A binder for this site has to satisfy two kinds of surface at once. One strand of the target presents a polar, partly acidic stretch, Asp-His-Asp-His, and close by lie greasy side chains of leucine, valine and isoleucine. A flexible loop containing a phenylalanine and a glycine borders the site on one side, and a threonine, a glutamine and an alanine border it on another. Charge, hydrogen bonding and hydrophobic packing must all find their places within a small area.

The target is a LytTr DNA-binding domain-containing protein from Mucilaginibacter, and the binder is a nanobody. Everything here, from the structures to the verdicts on binding, is the output of computation; nothing was tested at the bench.

Target sequence: MKQLLNFGTDFSLGAEPDNKKIRLVIYKKDLELVCRKTTLMEIKRFLDSTEEKLFKGRLQLLKDHDHILIKAKNEVAGITTRQALYNYLASVS

Starting nanobody, the first parent sequence: EVQLQASGGGLVQPGGSLRLSCAASGITVSDAVMSWYRQAPGKQREVVATIQPDGSTDYQDSVEGRFTISRDMAKNTVYLQMNSLKPEDTAVYFCNAIRVRGGYRRYWGQGTQVTVSS

Here is the predicted structure of the unmutated complex.
Amino acid sequence: MKQLLNFGTDFSLGAEPDNKKIRLVIYKKDLELVCRKTTLMEIKRFLDSTEEKLFKGRLQLLKDHDHILIKAKNEVAGITTRQALYNYLASVS
Amino acid sequence: EVQLQASGGGLVQPGGSLRLSCAASGITVSDAVMSWYRQAPGKQREVVATIQPDGSTDYQDSVEGRFTISRDMAKNTVYLQMNSLKPEDTAVYFCNAIRVRGGYRRYWGQGTQVTVSS
């Protein structure tokens, strides 16, 4: 059963196992829109750092006034908090 | 024009309670990501509670279980119920709205001071 982080919009975020990494996925209306192969460590490191953006492709994470913006194909898919994203990642690890 | 008016701050003893209110105009609270931020002297502004358009909520670990964000659709108002207040909760509290439909836009209210002291 797939655990998702919902944004209260048509979009949600999933983290799926992919060998020794994870596949970070943005869904729109339950259909996969974009994905990015990464590690939980890379995301957690970003959240704990002063870096303002993670990833350069079609799926990006951006810091904005202590929120985390989730972008898919240059559209803001959702907004979450550092804490909510931390809690989600802990729940799927 | 979007306006957010925060009120309800004050001086309270440790263990006490306060309820902050954020009356919104120019934006419907159920169409926005609504948040309460706080800023203590010499610190950066941090988010303490968020309510999404679908009503789901999220809290900073240090306030979870003590603070509750809610909204009243009829009054277009967002609340922060703060219980079991501690001296470390002392800060200026700000209401924030994010409109996602029609482009990403963030709006800030004026701060309201909360002081927790004996």
């Amino acid at each position: 059963m797939k655990q998702l982080l919902n944004f209260g919009t048509d979009f949600s975020l999933g983290a799926e196992p992919d060998n020794k990494k994870i596949r970070l996925v943005i869904y729109k209306k339950d259909l996969e829109l974009v994905c990015r192969k990464t590690t939980l460590m890379e995301i957690k490191r970003f959240l704990d750092s002063t870096e303002e953006k993670l990833f350069k492709g079609r799926l990006q994470l951006l810091k904005d006034h202590d929120h985390i913006l989730i972008k898919a194909k240059n559209e803001v898919a959702g907004i979450t908090t550092r804490q909510a994203l931390y809690n989600y990642l802990a729940s799927v690890s | 024009e979007v306006q957010l008016q925060a009120s309800g701050g004050g001086l309270v003893q440790p263990g006490g309670s306060l309820r902050l209110s954020c009356a919104a105009s120019g934006i419907t609270v159920s169409d926005a990501v609504m948040s309460w931020y706080r800023q203590a002297p010499g610190k950066q502004r941090e988010v303490v509670a968020t309510i999404q358009p679908d009503g789901s909520t999220d809290y900073q670990d240090s306030v979870e279980g003590r603070f509750t964000i809610s909204r009243d659709m009829a009054k277009n108002t967002v609340y922060l119920q703060m219980n079991s207040l501690k001296p470390e909760d002392t800060a200026v509290y700000f209401c924030n709205a994010i409109r996602v439909r029609g482009g990403y836009r963030r709006y800030w209210g004026q701060g309201t001071q909360v002081t927790v002291s004996s």

Residues are numbered sequentially along each chain, not by an antibody scheme.

## Round 1: D58S and V100L

The substitutions are D58S in CDR2 and V100L in CDR3 of the binder. Within the binder, the two changes together are predicted to decrease affinity for the target sharply, so the parent sequence stays.

In the parent, the binder's Asp58 hydrogen-bonds to the target's Thr81 and packs against Thr81 and Ala84, while Val100 only grazes Val76 and Ile79. With both changes, the model finds no dependable placement for the binder. Serine is shorter than aspartate and carries no charge, which may weaken the hold on Thr81, but this pair cannot show which change matters.

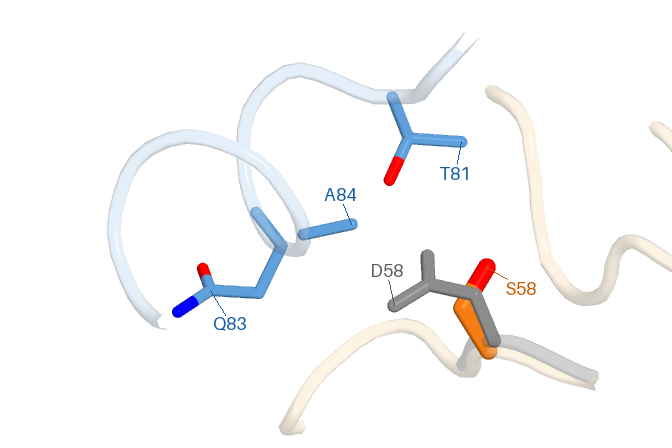
Close-up of D58S, with the old side chain in gray, the new one in orange and the target's Thr81, Gln83 and Ala84 in blue. Here and below, any dashes link polar atoms that lie close in one sampled model; the text counts only contacts that most of the models share.

## Round 2: R106I

The substitution is R106I, in CDR3. For this variant the predicted affinity shows a large loss, and the parent is kept.

The binder's Arg106 is busy: it forms a salt bridge with the target's Asp64, hydrogen-bonds to that residue's backbone and to His67, and packs on His65. Isoleucine can make neither the salt bridge nor the hydrogen bonds, and the variant has no reliable modelled pose. Losing those polar contacts is a likely part of the cost, though one substitution cannot show that the position needs them.

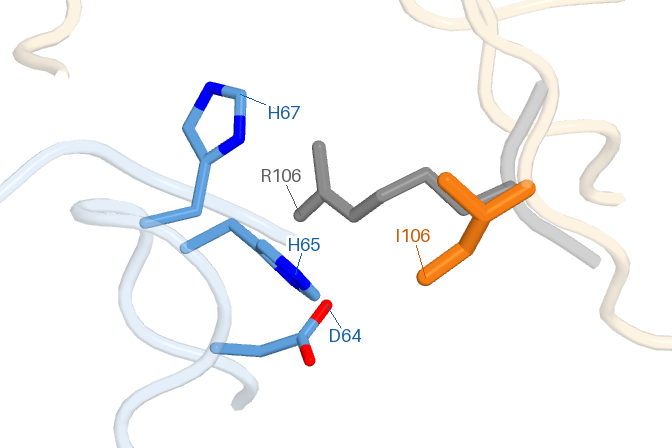
Close-up of R106I, laid onto the parent's pose, with the target's Asp64, His65 and His67.

## Round 3: S35L and D54G

The substitutions are S35L in CDR1 and D54G in CDR2. Modelled in complex with the target, the double variant is seemingly a much weaker binder, and it is set aside.

In the parent, the binder's Ser35 hydrogen-bonds to the target's His67, and Asp54 packs on Gly8. Leucine is bulkier than serine and cannot form that hydrogen bond; glycine has no side chain to pack. Either could contribute to the predicted loss, and nothing here separates them. Again the model settles on no trustworthy pose.

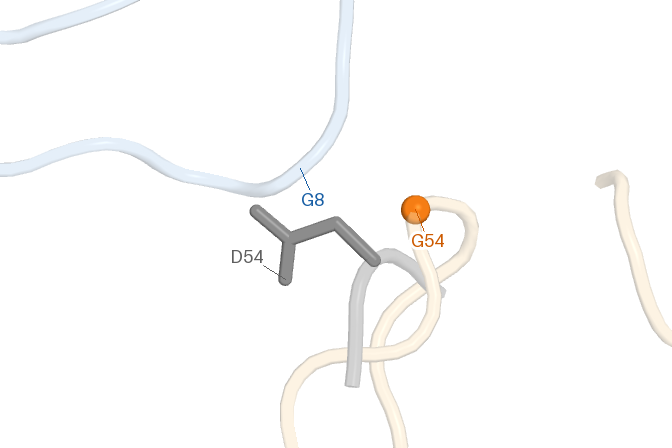
Close-up of D54G, with the target's Gly8.

## Round 4: D54N and R106F

The substitutions are D54N in CDR2 and R106F in CDR3. Set against the parent sequence, the pair is predicted to outperform it, and both changes are carried forward.

Asn54 keeps the packing on the target's Gly8. Phe106 gives up arginine's salt bridge and hydrogen bonds and packs on Asp64 instead. Elsewhere, the binder's Ile98 gains packing on His67, while Tyr104 loses its packing on Ile79. The broad aromatic ring may suit position 106 in a way isoleucine did not, but the gain belongs to the pair, and the contact list alone does not account for it.

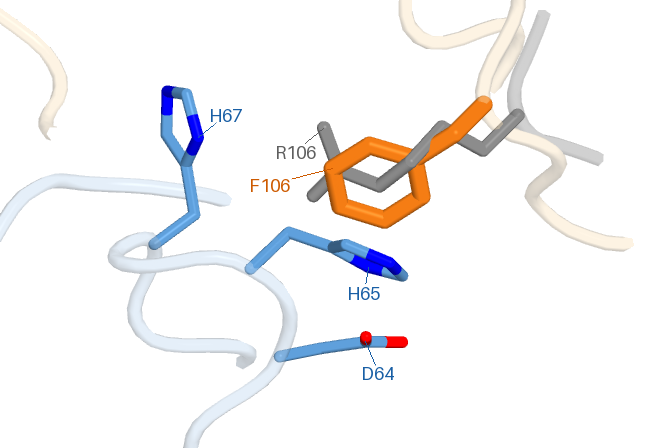
Close-up of R106F, with the target's Asp64, His65 and His67.

## Round 5: D58S

The substitution is D58S, now alone and in the new parent. Bearing it, the binder is predicted to bind the target far less strongly, so the parent is unchanged.

Asp58 hydrogen-bonds to the target's Thr81 here, and the serine variant yields no dependable pose. With no companion change to share the blame, the predicted loss can be assigned to position 58. The likely reason is that serine lacks aspartate's charge and reach.

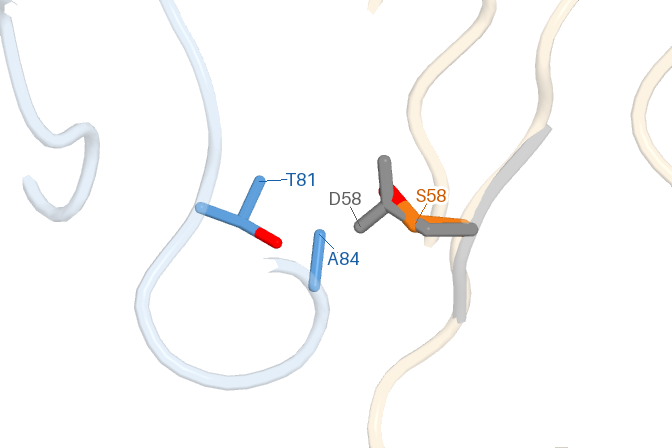
Close-up of D58S, laid onto the parent's pose, with the target's Thr81 and Ala84.

## Round 6: P53I and D58S

The substitutions are P53I and D58S, both in CDR2. Within the binder, the two changes are predicted to decrease affinity for the target by a wide margin, and neither is kept.

Pro53 has no steady contact with the target, whereas Asp58 holds its hydrogen bond to Thr81. The variant's pose is again unreliable. The result fits the previous round's verdict on D58S, but it says little about isoleucine at 53.

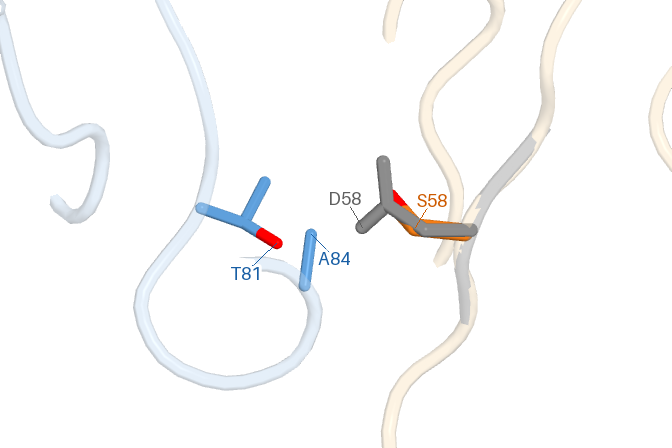
Close-up of D58S, laid onto the parent's pose, with the target's Thr81 and Ala84.

## Round 7: S56N and D58N

The substitutions are S56N and D58N, again in CDR2. For this variant the predicted affinity shows a large loss, and the parent stands.

Ser56 makes no steady contact with the target; Asp58 hydrogen-bonds to Thr81. Asparagine is nearly the same size as aspartate but uncharged, so the negative charge at 58 may matter as well as the size. That remains tentative, because S56N came along too and no confident pose emerges to inspect.

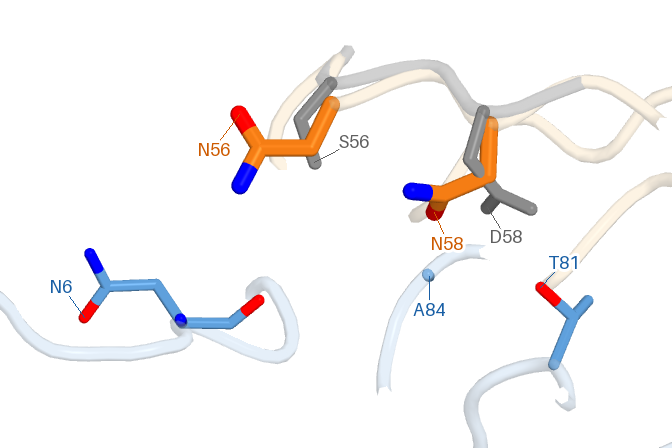
Close-up of S56N and D58N, laid onto the parent's pose, with the target's Asn6, Thr81 and Ala84.

## Round 8: P53I

The substitution is P53I, this time alone. Modelled in complex with the target, the variant is seemingly a stronger binder, and it becomes the new parent.

Neither proline nor isoleucine touches the target steadily here. The changes lie elsewhere in the binder: Arg45 now packs on His65, Tyr104 packs on Leu62, and Asp61 hydrogen-bonds to Gln83 through its backbone rather than its side chain. Asp58 loses its hydrogen bond to Thr81. The effect may be indirect, through the shape of the loop, but the contacts don't establish that.

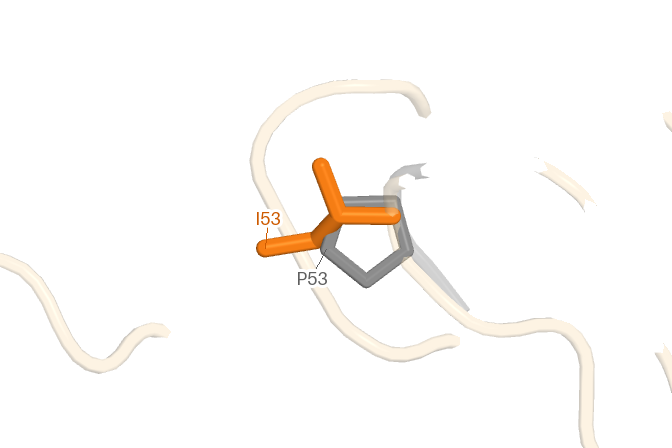
Close-up of P53I, with the parent binder laid onto the new pose and no target residue near enough to draw.

## Round 9: F106Y

The substitution is F106Y, in CDR3. Set against the parent sequence, it is predicted to underperform by a wide margin, and phenylalanine stays.

Phe106 packs on the target's Asp64 and Leu69. Tyr106 gains a hydrogen bond to the backbone of Asp64 and touches His65, but loses Leu69. The binder's Val33 also stops packing on Ile79. Tyrosine differs from phenylalanine by a single polar hydroxyl, so a plausible reading is that the new hydrogen bond does not repay the lost hydrophobic contact.

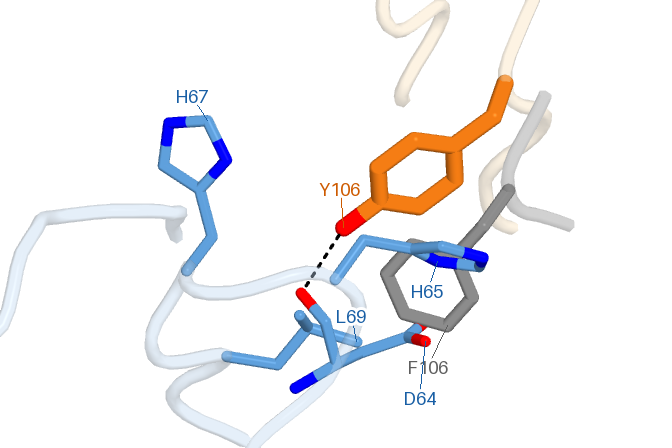
Close-up of F106Y, with the target's Asp64, His65, His67 and Leu69.

## Round 10: A32V

The substitution is A32V, in CDR1. Bearing it, the binder is predicted to bind the target more strongly, and valine is carried forward.

Neither side chain at 32 has a steady contact with the target. In the new model, the binder's Asp58 regains its hydrogen bond to Thr81 and Val47 packs on His67. In exchange, Ser35 loses its hydrogen bond to His67, Tyr37 loses one to that residue's backbone, and Arg45 leaves His65. Valine's extra bulk may act from behind the interface, but the mixed contacts leave the reason open.

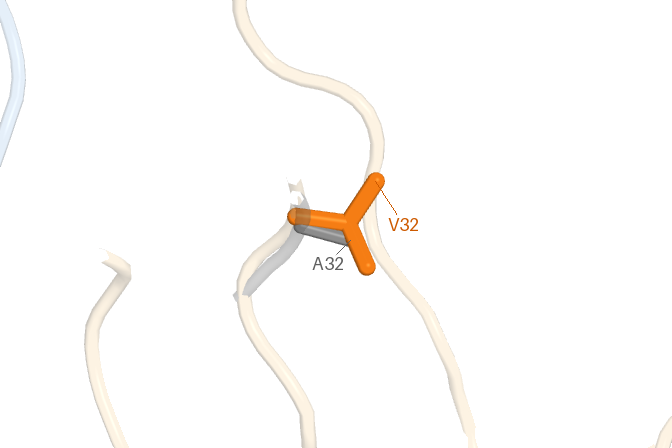
Close-up of A32V, with the parent binder laid onto the new pose and no target residue near enough to draw.

## Round 11: I53N

The substitution is I53N, in CDR2. Within the binder, this change is predicted to leave affinity for the target about the same, so the parent keeps its isoleucine.

Both Ile53 and Asn53 pack on the target's Gly8. One is greasy and the other polar, yet the contact survives, which suggests this spot is not strict about polarity.

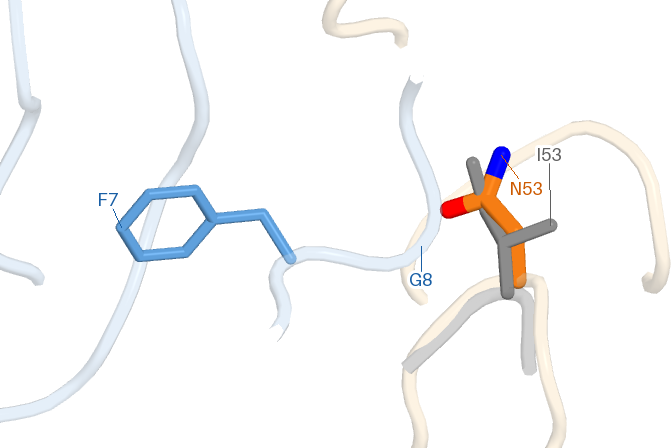
Close-up of I53N, with the target's Phe7 and Gly8.

## Round 12: D58S and V100L

The substitutions are D58S and V100L, the opening pair, now in a changed parent. For this variant the predicted affinity shows a large loss, and the parent is retained.

Asp58 hydrogen-bonds to the target's Thr81 and packs on Thr81 and Ala84; Ser58 merely brushes Thr9 and Asp10. Val100 packs on Thr9, while Leu100 lands on Lys71 and Val76. The whole binder sits differently, so these contacts describe a new pose rather than a local swap. Losing Asp58 probably contributes, as it did alone, but the share due to V100L is unknown.

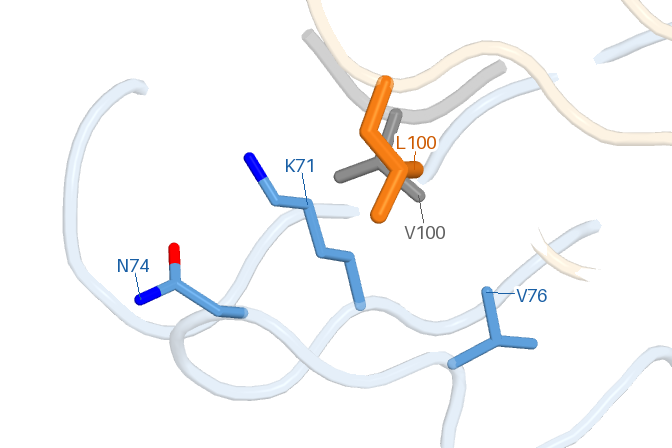
Close-up of V100L, with the parent binder laid onto the new pose and the target's Lys71, Asn74 and Val76.

## Round 13: S56N, Y59A and G103P

The substitutions are S56N and Y59A in CDR2 and G103P in CDR3. Modelled in complex with the target, the triple variant is seemingly a stronger binder, and all three changes join the parent.

None of these positions holds the target firmly before or after; residue 59 only skims Gln83 either way. The binder's Arg101 gains a hydrogen bond to the backbone of Gly8, while Gln52 loses its packing on Phe7 and Asn54 its packing on Gly8. Proline is more rigid than glycine and could steady CDR3, but the three changes were never separated.

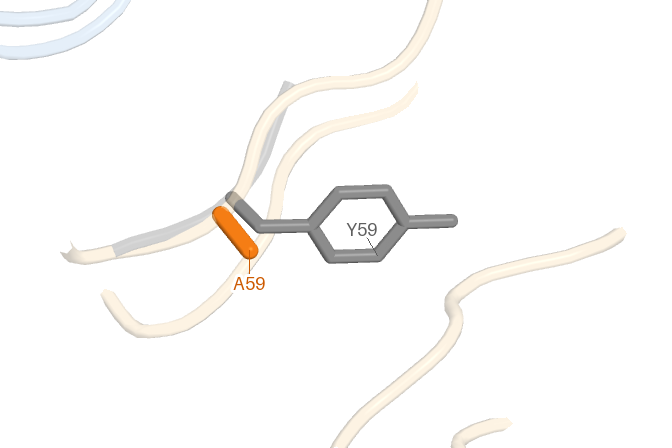
Close-up of Y59A, with no target residue near enough to draw.

## Round 14: Y104N

The substitution is Y104N, in CDR3. Set against the parent sequence, it is predicted to underperform by a wide margin, and tyrosine remains.

Tyr104 hydrogen-bonds to the target's Asp64 and packs on Leu69, Val76 and Ile79. Asn104 keeps no steady contact at all. Some contacts appear elsewhere, including a hydrogen bond from the binder's Ser35 to His67, but they don't make up for the loss. Asparagine is small and polar, with no aromatic ring to cover the greasy patch, which likely explains the prediction.

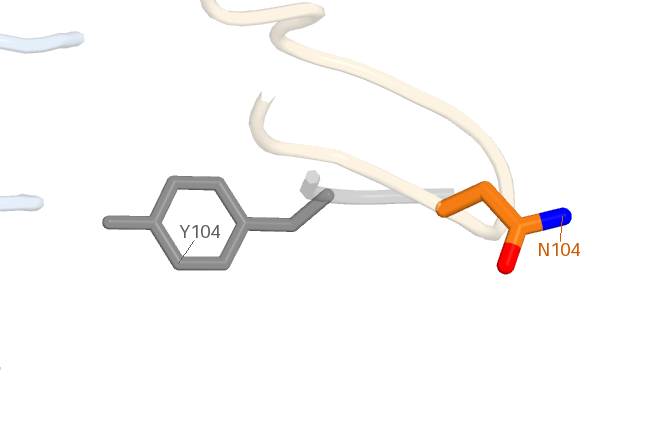
Close-up of Y104N, with the parent binder laid onto the new pose and no target residue near enough to draw.

## Round 15: N54T

The substitution is N54T, in CDR2. Bearing it, the binder is predicted to bind the target with roughly unchanged strength, so asparagine stays.

Asn54 barely reaches the target's Asn6, while Thr54 packs on it. The binder's Ser35 gains a hydrogen bond to His67, and Tyr37 loses packing on Asp66. Both side chains are small and polar, and the position appears to tolerate either.

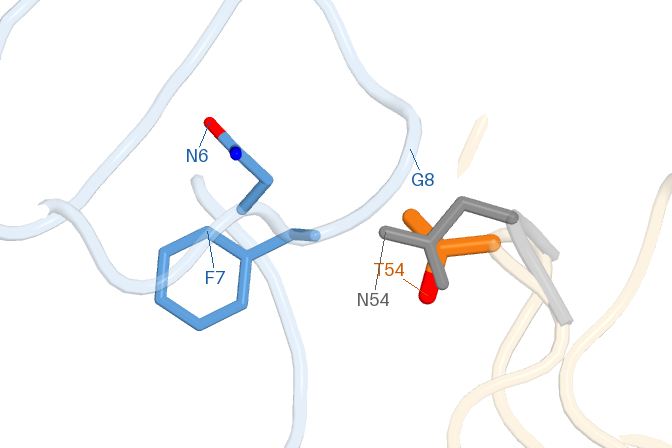
Close-up of N54T, with the target's Asn6, Phe7 and Gly8.

## Round 16: F106T

The substitution is F106T, in CDR3. Within the binder, this change is predicted to decrease affinity for the target strongly, and phenylalanine is kept.

Phe106 packs on the target's Asp64, His65 and Ile79; Thr106 just grazes Asp64. Ser35 and Tyr37 pick up hydrogen bonds, but Val47 loses His67 and Ile53 loses Gly8. Threonine is much smaller and has no ring, so it probably leaves this part of the surface uncovered.

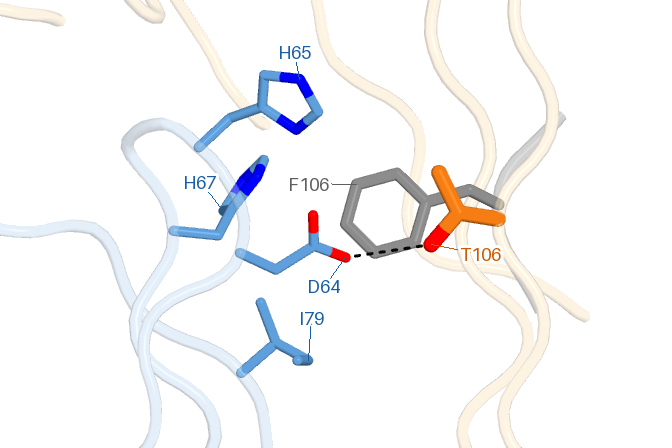
Close-up of F106T, with the target's Asp64, His65, His67 and Ile79.

## The final design

The best design is the parent left standing after the last round. It carries A32V, P53I, D54N, S56N, Y59A, G103P and R106F, and its predicted affinity is far better than that of the starting nanobody.

Final sequence: EVQLQASGGGLVQPGGSLRLSCAASGITVSDVVMSWYRQAPGKQREVVATIQINGNTDAQDSVEGRFTISRDMAKNTVYLQMNSLKPEDTAVYFCNAIRVRGPYRFYWGQGTQVTVSS

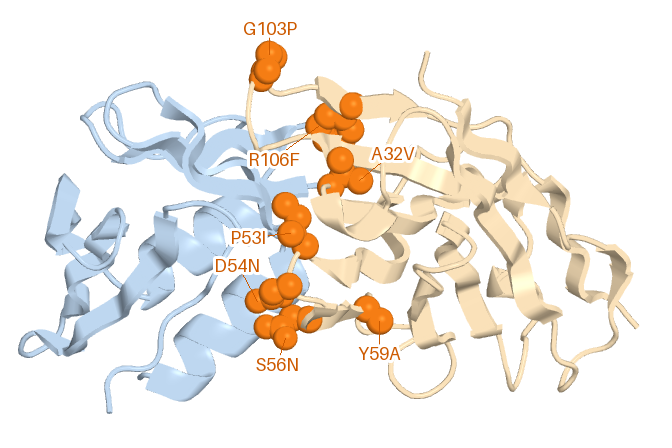
The final complex, with the target in pale blue, the binder in pale orange and the side chains that differ from the start as orange spheres.

## What this target wants from a binder

The predictions favor a binder that anchors itself at three positions. Position 58 wants aspartate, to meet Thr81 and Ala84: serine is predicted to cost a great deal even alone, and asparagine fared as badly, though alongside S56N. Position 104 wants tyrosine, whose ring covers Leu69, Val76 and Ile79 while it also hydrogen-bonds to Asp64; asparagine loses all of that.

Position 106 favors phenylalanine. Tyrosine and threonine are both predicted to be much weaker there, and isoleucine failed in place of the original arginine. Phenylalanine's advantage over arginine is less certain, since it arrived with D54N. Even beside an acidic residue, more polar contacts do not guarantee a better prediction.

Around these anchors there is more freedom. Position 53 accepts isoleucine or asparagine about equally, and 54 accepts asparagine or threonine. Valine at 32 is predicted to help without touching the target steadily, a reminder that residues behind the interface count too. The benefit of S56N, Y59A and G103P belongs to the trio.

Two cautions remain tentative: leucine at 35 and leucine at 100 appeared only in failing combinations, so they are best avoided until tested alone. Tyr37, Val47, Thr50, Gln52, Ile98 and Trp108 also contact the target in the final model, but none was varied, so their importance is inferred from contacts only.